# Fitting a nanobody to a polar, helical face of FliT

A surface rich in charges and amides is difficult to bind, because each polar group that gives up water needs a suitable partner in return. The largely helical site considered here, on the Shewanella flagellar chaperone FliT, mixes such groups with small residues and a little exposed leucine. The binder is a nanobody, and numbering runs sequentially along each chain.

Target sequence: MKELNRVNEALSSSLLHLDEIDVNDETGDELVSDLQGLFGQRQKLLELLVADNEFDDREYLEQQLTLTQKYKLQASKVMRHRQNLLHSGKQSQRQINVYKTIDSNR

Starting nanobody: QVQLQESGGGLVQAGGSLRLSCAASGSISIMDTLGWYRQAPGKQRELVAVIIDDDPNYADSVKGRFTISRDNAKNTVYLQMDSLRPEDTAVYYCNAETSRGRYNEYWGQGTQVTVSS

Predicted starting complex, target first:
Amino acid sequence: MKELNRVNEALSSSLLHLDEIDVNDETGDELVSDLQGLFGQRQKLLELLVADNEFDDREYLEQQLTLTQKYKLQASKVMRHRQNLLHSGKQSQRQINVYKTIDSNR
Amino acid sequence: QVQLQESGGGLVQAGGSLRLSCAASGSISIMDTLGWYRQAPGKQRELVAVIIDDDPNYADSVKGRFTISRDNAKNTVYLQMDSLRPEDTAVYYCNAETSRGRYNEYWGQGTQVTVSS
Repeated sequence: MKELNRVNEALSSSLLHLDEIDVNDETGDELVSDLQGLFGQRQKLLELLVADNEFDDREYLEQQLTLTQKYKLQASKVMRHRQNLLHSGKQSQRQINVYKTIDSNR
Repeated sequence: QVQLQESGGGLVQAGGSLRLSCAASGSISIMDTLGWYRQAPGKQRELVAVIIDDDPNYADSVKGRFTISRDNAKNTVYLQMDSLRPEDTAVYYCNAETSRGRYNEYWGQGTQVTVSS
């Protein structure tokens, strides 16, 4: 539970940071990679929590389901916005597959 | 490209111990997430233990019996398995993730652990 909260905070901060930086900033690709890693970490922690027969805080589990949908929506919006800016600026189109990993079903 | 190779599996009696090793062909110091999965015959693969930013997390079924660790100098991840039970019988897989630069995920080929009653 403590580690999952920490991952959630990092994920939220990274999404905000990615949305704020200039689309031509080279750190953008690293932030996208960090988001993919954070989504992976979050998924693993959720797998352990859901399989834990002694964990009974249903309100926390429901909050995590809500957060999963929220983070997926935020990531999709941020990635579409950045792709549109790159296309509008005649930059190389970002690979469509980047957000496929972020947007995958849990 | 990193390759992962598990070793240390084998046959052991219930109550015994084994230490699994996962040797990486490259540096593991940059890997944010290191873990062990297992898959018993006819069952889905399940996460057993994972280190996230040096914080270990365990499945409830192995808490207090298994210990995951990493040795960055040897580029190796370990799973110390104590108080083994027949239900721990499975193929154990090493897993590593890195988000440095470009996101990558790596899997080993597995090592068999068999716990006899």

All structures and changes in binding described here are computed predictions rather than experimental observations.

In the starting design, the binder's E97 and E105 form salt bridges with target K44, while its CDR3 hydrogen-bonds through backbone to target S33. Binder I52 and L47 cover the target's L45 and L48, respectively, and binder D55 pairs with target R6. Each variant is made from, and compared with, the best design so far, called the incumbent. Replacements are always in the binder.

## 1. R100→P

R100, in CDR3, only grazes target S33. Proline here greatly reduces predicted binding, and the variant has no reliable pose. Little direct contact is at stake, so proline may instead distort the loop that meets S33.

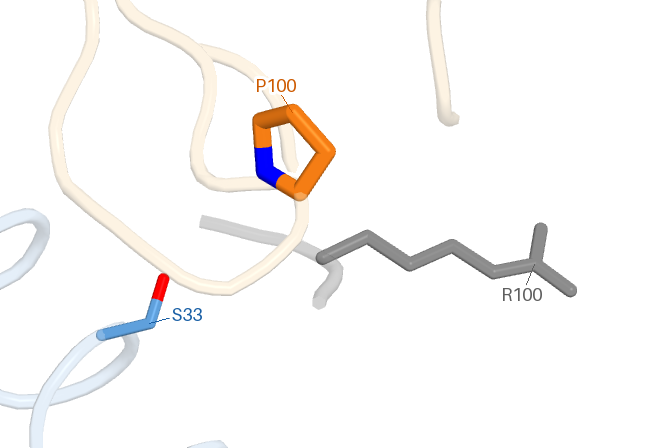
R100→P beside target S33, overlaid on the earlier pose, with the old side chain gray, the new one orange and target residues blue. Each close-up shows one of several predicted models, with close polar atoms joined by dashes; the description keeps to bonds found in a majority of the models.

## 2. Y103→R

The CDR3 residue Y103 lies against target S33, Q36 and G37 and makes a backbone hydrogen bond to S33. Predicted binding is reduced with arginine, and the pose becomes uncertain. A flexible, charged chain probably covers this uncharged patch less well than the tyrosine ring.

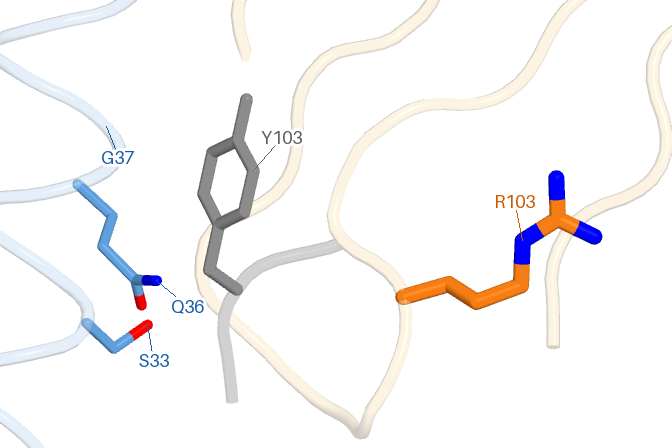
Y103→R overlaid on the earlier pose, with target S33, Q36 and G37.

## 3. N95→I

At the base of CDR3, N95 makes marginal contact with target K44. The replacement improves predicted binding, and this variant becomes the incumbent.

I95 is equally marginal, but the surroundings shift. Binder Y37 gains a hydrogen bond to target E47, and binder E97 settles against target G40. Binder T33 loses its hydrogen bond to target Q41, and binder Y103 its packing with target S33. Isoleucine may support the loop base or better suit the lysine's hydrocarbon stem.

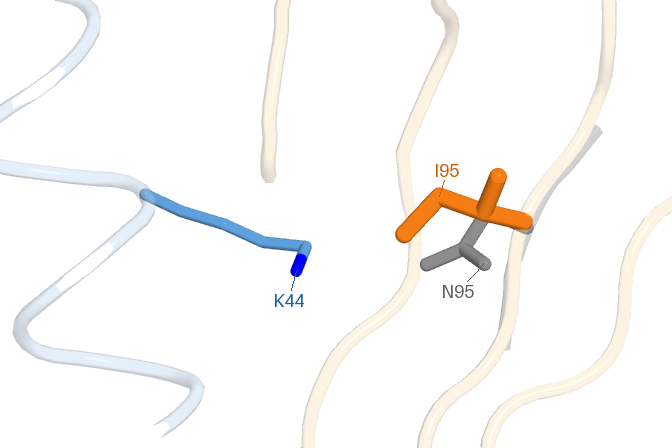
N95→I beside target K44.

## 4. Y58→F and A59→P

Both CDR2 residues brush target L48. Together the replacements sharply reduce predicted binding, leaving no dependable pose. Proline could disturb the local backbone, or the tyrosine hydroxyl could matter within the nanobody; the pair cannot distinguish these possibilities.

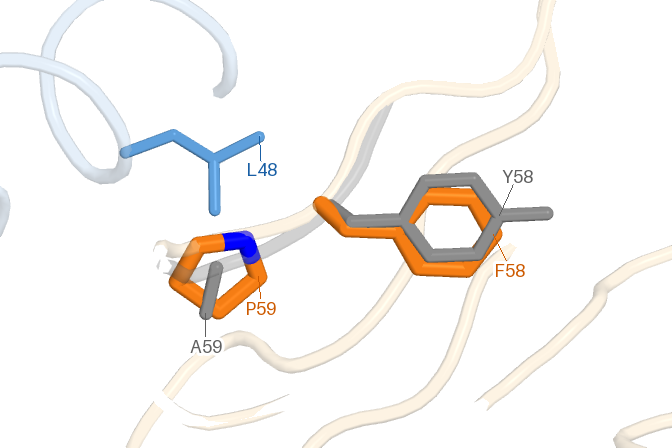
Y58→F and A59→P overlaid on the earlier pose, near target L48.

## 5. I52→M and G101→N

I52 in CDR2 rests against target Q41 and L45, while G101 in CDR3 skims target D29 and S33. Predicted binding is much reduced, and the complex cannot be placed with confidence. Methionine may fit less snugly than branched isoleucine, or the loop may need glycine's flexibility.

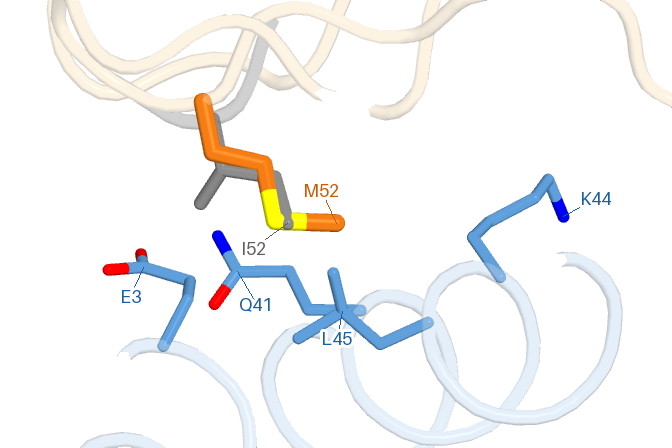
I52→M with target E3, Q41, K44 and L45.

## 6. G101→L

The same glycine, at the fringe of target D29 and S33, is now replaced alone. The result is a large reduction in predicted binding. L101 keeps only a faint contact with S33, and binder E97 leaves target G40. These small changes hardly explain the loss, although a loop conformation that needs glycine would fit both variants at this position.

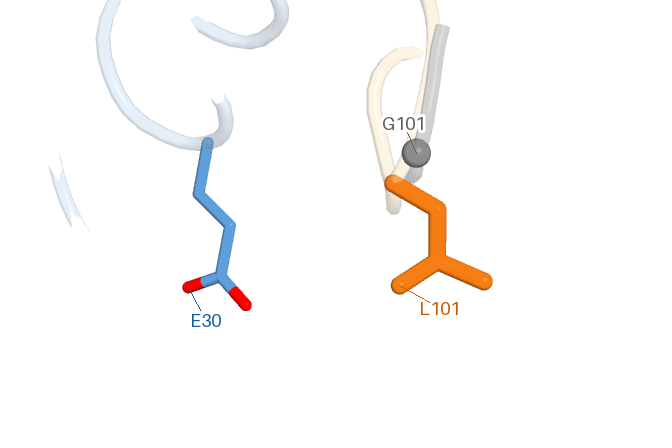
G101→L near target E30.

## 7. S99→G

S99 links CDR3 to target S33 through a backbone hydrogen bond. With glycine, predicted binding is greatly reduced and no trustworthy pose emerges. Glycine could in principle keep that bond, so the side chain probably helps to hold the loop in position.

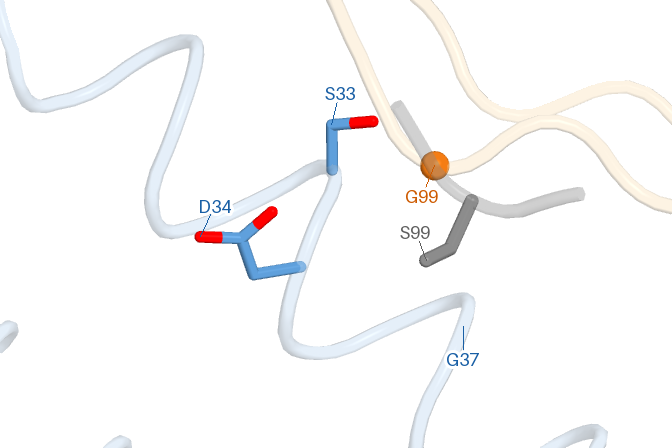
S99→G with target S33, D34 and G37.

## 8. I95→Q

The isoleucine adopted earlier sits just within reach of target K44. Glutamine reduces predicted binding substantially, and the binder's placement is unresolved. Both amides tried here fare worse than isoleucine, which suggests a preference for a nonpolar, branched residue.

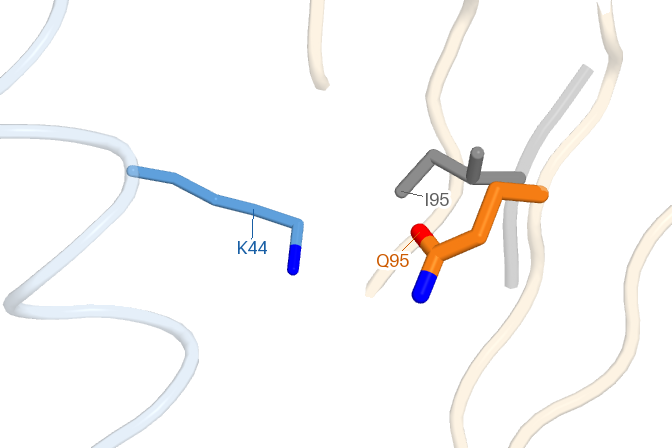
I95→Q beside target K44.

## 9. V50→F and S99→N

V50 in CDR2 lightly contacts target K44 and L48, and S99 holds the backbone bond to target S33. This pair leaves predicted binding heavily reduced, without a credible pose. Phenylalanine may crowd the central lysine, and asparagine may suit the loop poorly, but neither effect is isolated.

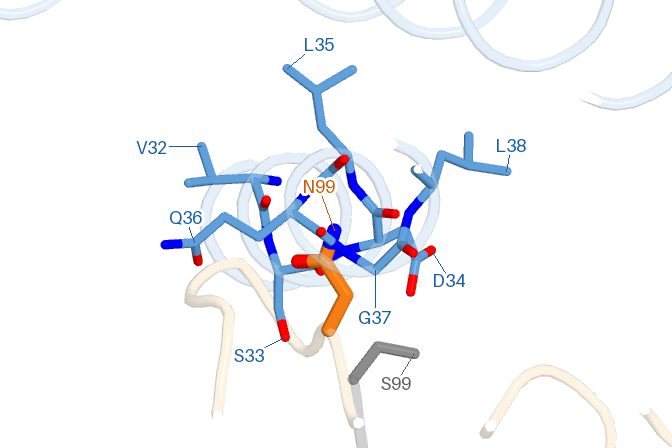
S99→N overlaid on the earlier pose, along target residues V32 to L38.

## 10. T33→S and D55→N

Binder T33, in CDR1, grazes target Q41 and K44. D55, in CDR2, forms a salt bridge with target R6 but lies near the like-charged target E3. Predicted binding is reduced.

N55 rests against E3 without the salt bridge, the new serine only brushes K44, and binder S99 gains packing with target S33. The attraction to R6 may be worth more than relief from repulsion, although the lost threonine methyl could also contribute.

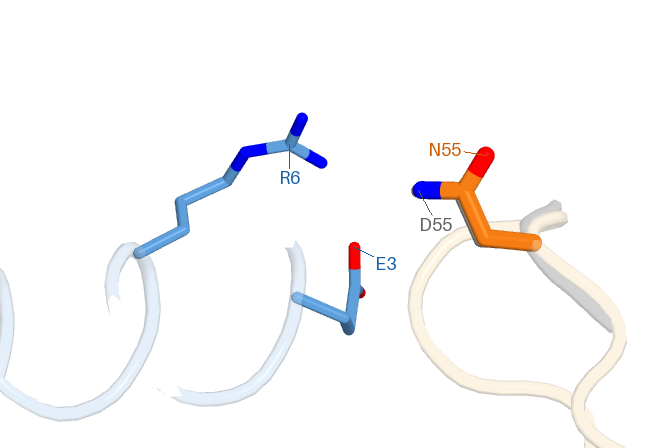
D55→N with target E3 and R6, the old binder overlaid on the new pose.

## 11. D55→Y and Y103→H

D55 pairs with target R6 close to target E3, while Y103 covers target Q36 and G37 and bonds to target S33. A large reduction in predicted binding follows, with an uncertain pose. Tyrosine cannot form the salt bridge and histidine offers a smaller, more polar ring, so either could be responsible.

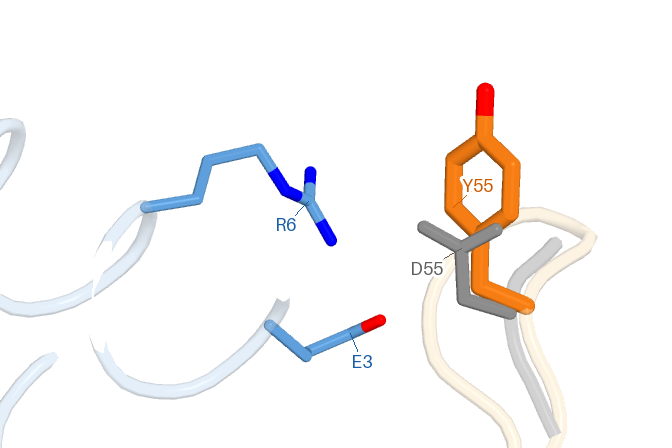
D55→Y overlaid on the earlier pose, with target E3 and R6.

## 12. T33→L and I52→P

Binder T33 lies at the edge of target Q41 and K44, and I52 contacts target Q41 and L45. Predicted binding is severely reduced, and no convincing pose is found. Leucine removes a hydroxyl near the glutamine, while proline may both bend CDR2 and uncover L45. Their separate effects are unknown.

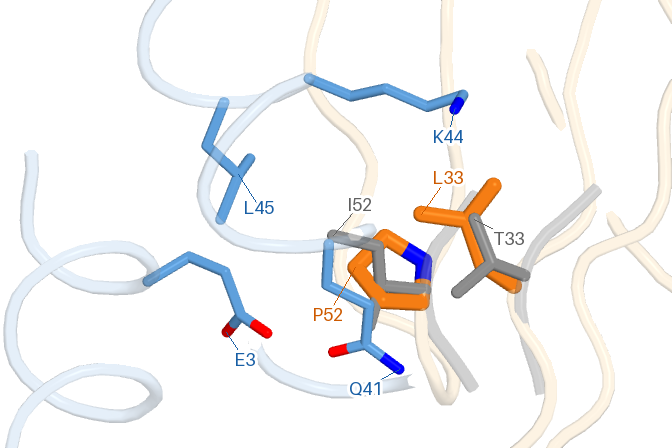
T33→L and I52→P with target E3, Q41, K44 and L45.

## 13. Y103→L

Y103 spans target Q36 and G37 beside its backbone bond to target S33. Leucine leaves predicted binding much reduced and the pose in doubt. Hydrophobicity alone seems insufficient, perhaps because a flat ring sits better over the helix surface that glycine exposes.

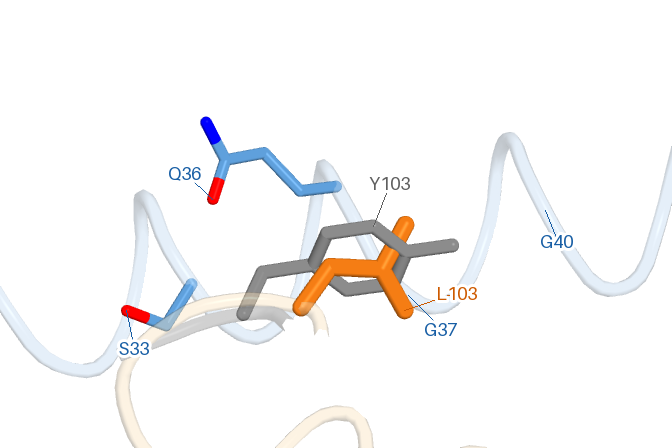
Y103→L with target S33, Q36, G37 and G40.

## 14. S99→T and E105→M

S99 makes its backbone bond to target S33, and E105, also in CDR3, forms a salt bridge with target K44. Together these replacements greatly reduce predicted binding.

T99 keeps the backbone bond, fits against target S33 and D34, and adds a hydrogen bond to D34. M105, however, scarcely reaches K44. The lost salt bridge is the likelier cause, since methionine cannot balance the lysine's charge.

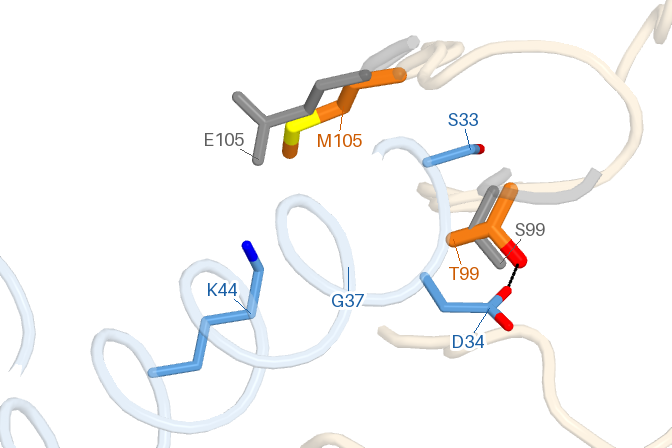
S99→T and E105→M with target S33, D34, G37 and K44.

## 15. D32→N and S99→T

D32 in CDR1 has only a glancing contact with target Q41, and S99 bonds through backbone to target S33. Predicted binding is improved, and both replacements join I95 in the new incumbent.

N32 makes a backbone hydrogen bond to Q41, and T99 repeats its contacts with target S33 and D34. Binder T33 regains its hydrogen bond to Q41 and lies against target K44, although binder E97 leaves target G40. Threonine plausibly keeps serine's hydroxyl while filling more space, and neutralizing position 32 may help CDR1 approach. Neither replacement can be credited alone, but the result strengthens the suspicion that E105→M caused the preceding loss.

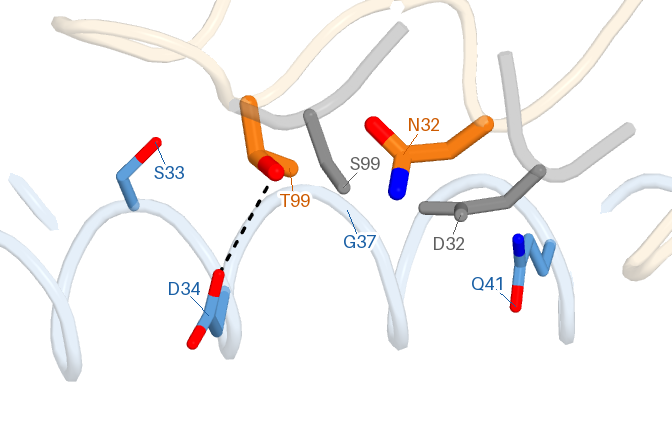
D32→N and S99→T with target S33, D34, G37 and Q41.

## 16. D53→Y and N57→Q

In the incumbent's CDR2, D53 forms a salt bridge with target R6 and N57 hydrogen-bonds to target E3. Replacing both markedly reduces predicted binding.

Y53 merely brushes target Q41, Q57 lies against target L45, and binder Y103 regains packing with target S33. These contacts apparently fail to compensate for the polar links lost at R6 and E3, though the cost cannot be divided between the replacements.

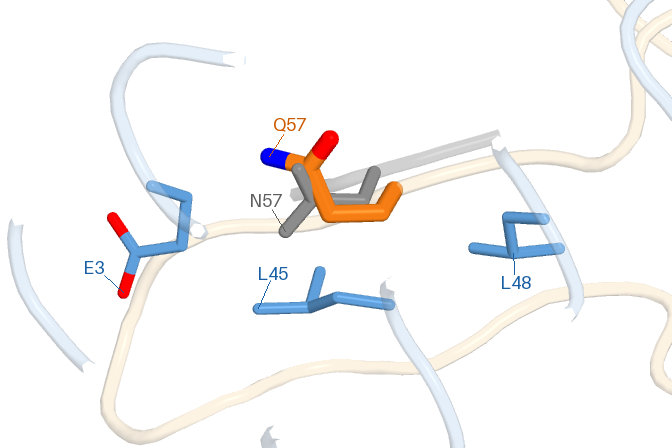
N57→Q with target E3, L45 and L48.

## 17. Y103→W

Y103 still covers target Q36 and G37 and bonds to target S33. With tryptophan, predicted binding is greatly reduced. W103 retains the backbone bond and lies against S33 and Q36, but no longer against G37. Taken with the other variants here, this suggests that tyrosine's particular shape, and possibly its hydroxyl, matters more than aromatic character alone.

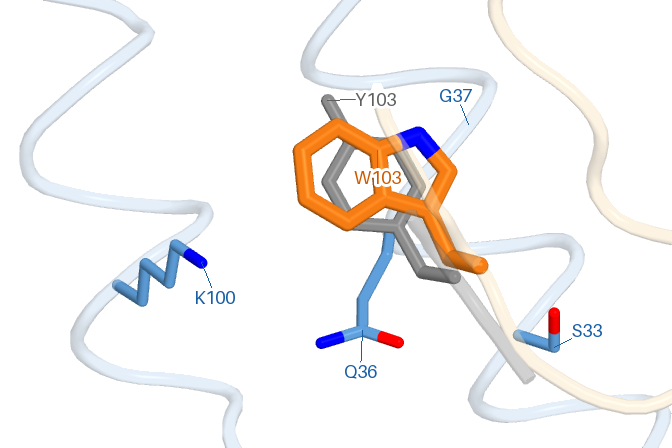
Y103→W with target S33, Q36, G37 and K100.

## What the target asks of a binder

The best design overall is variant 15, carrying D32→N, N95→I and S99→T. Its predicted binding is greatly improved over the start, and its modelled interface is confident.

Final nanobody: QVQLQESGGGLVQAGGSLRLSCAASGSISIMNTLGWYRQAPGKQRELVAVIIDDDPNYADSVKGRFTISRDNAKNTVYLQMDSLRPEDTAVYYCIAETTRGRYNEYWGQGTQVTVSS

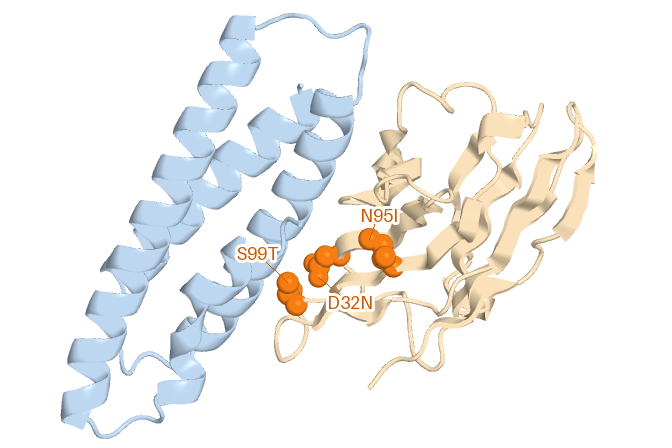
The final complex, with the target pale blue, the binder pale orange and side chains that differ from the start as orange spheres.

The predictions favor acidic partners for the target's basic residues: binder E97 and E105 at K44, and binder D53 and D55 at R6. Around K44, they favor nonpolar support from binder I95, with binder L47 and I52 covering the neighboring leucines. Neutral polar groups supply hydrogen bonds, from binder N32 and T33 to target Q41, binder N57 to target E3, and binder Y37 to target E47.

Along the target helix from S33 to G37, the preferred CDR3 has a small hydroxyl-bearing residue at 99, glycine at 101 and tyrosine at 103. The predictions discourage other side chains at 101 and 103, or an amide at 95. They also discourage removing salt-bridging acids or inserting proline into the contacting loops, although most of that evidence comes from paired replacements.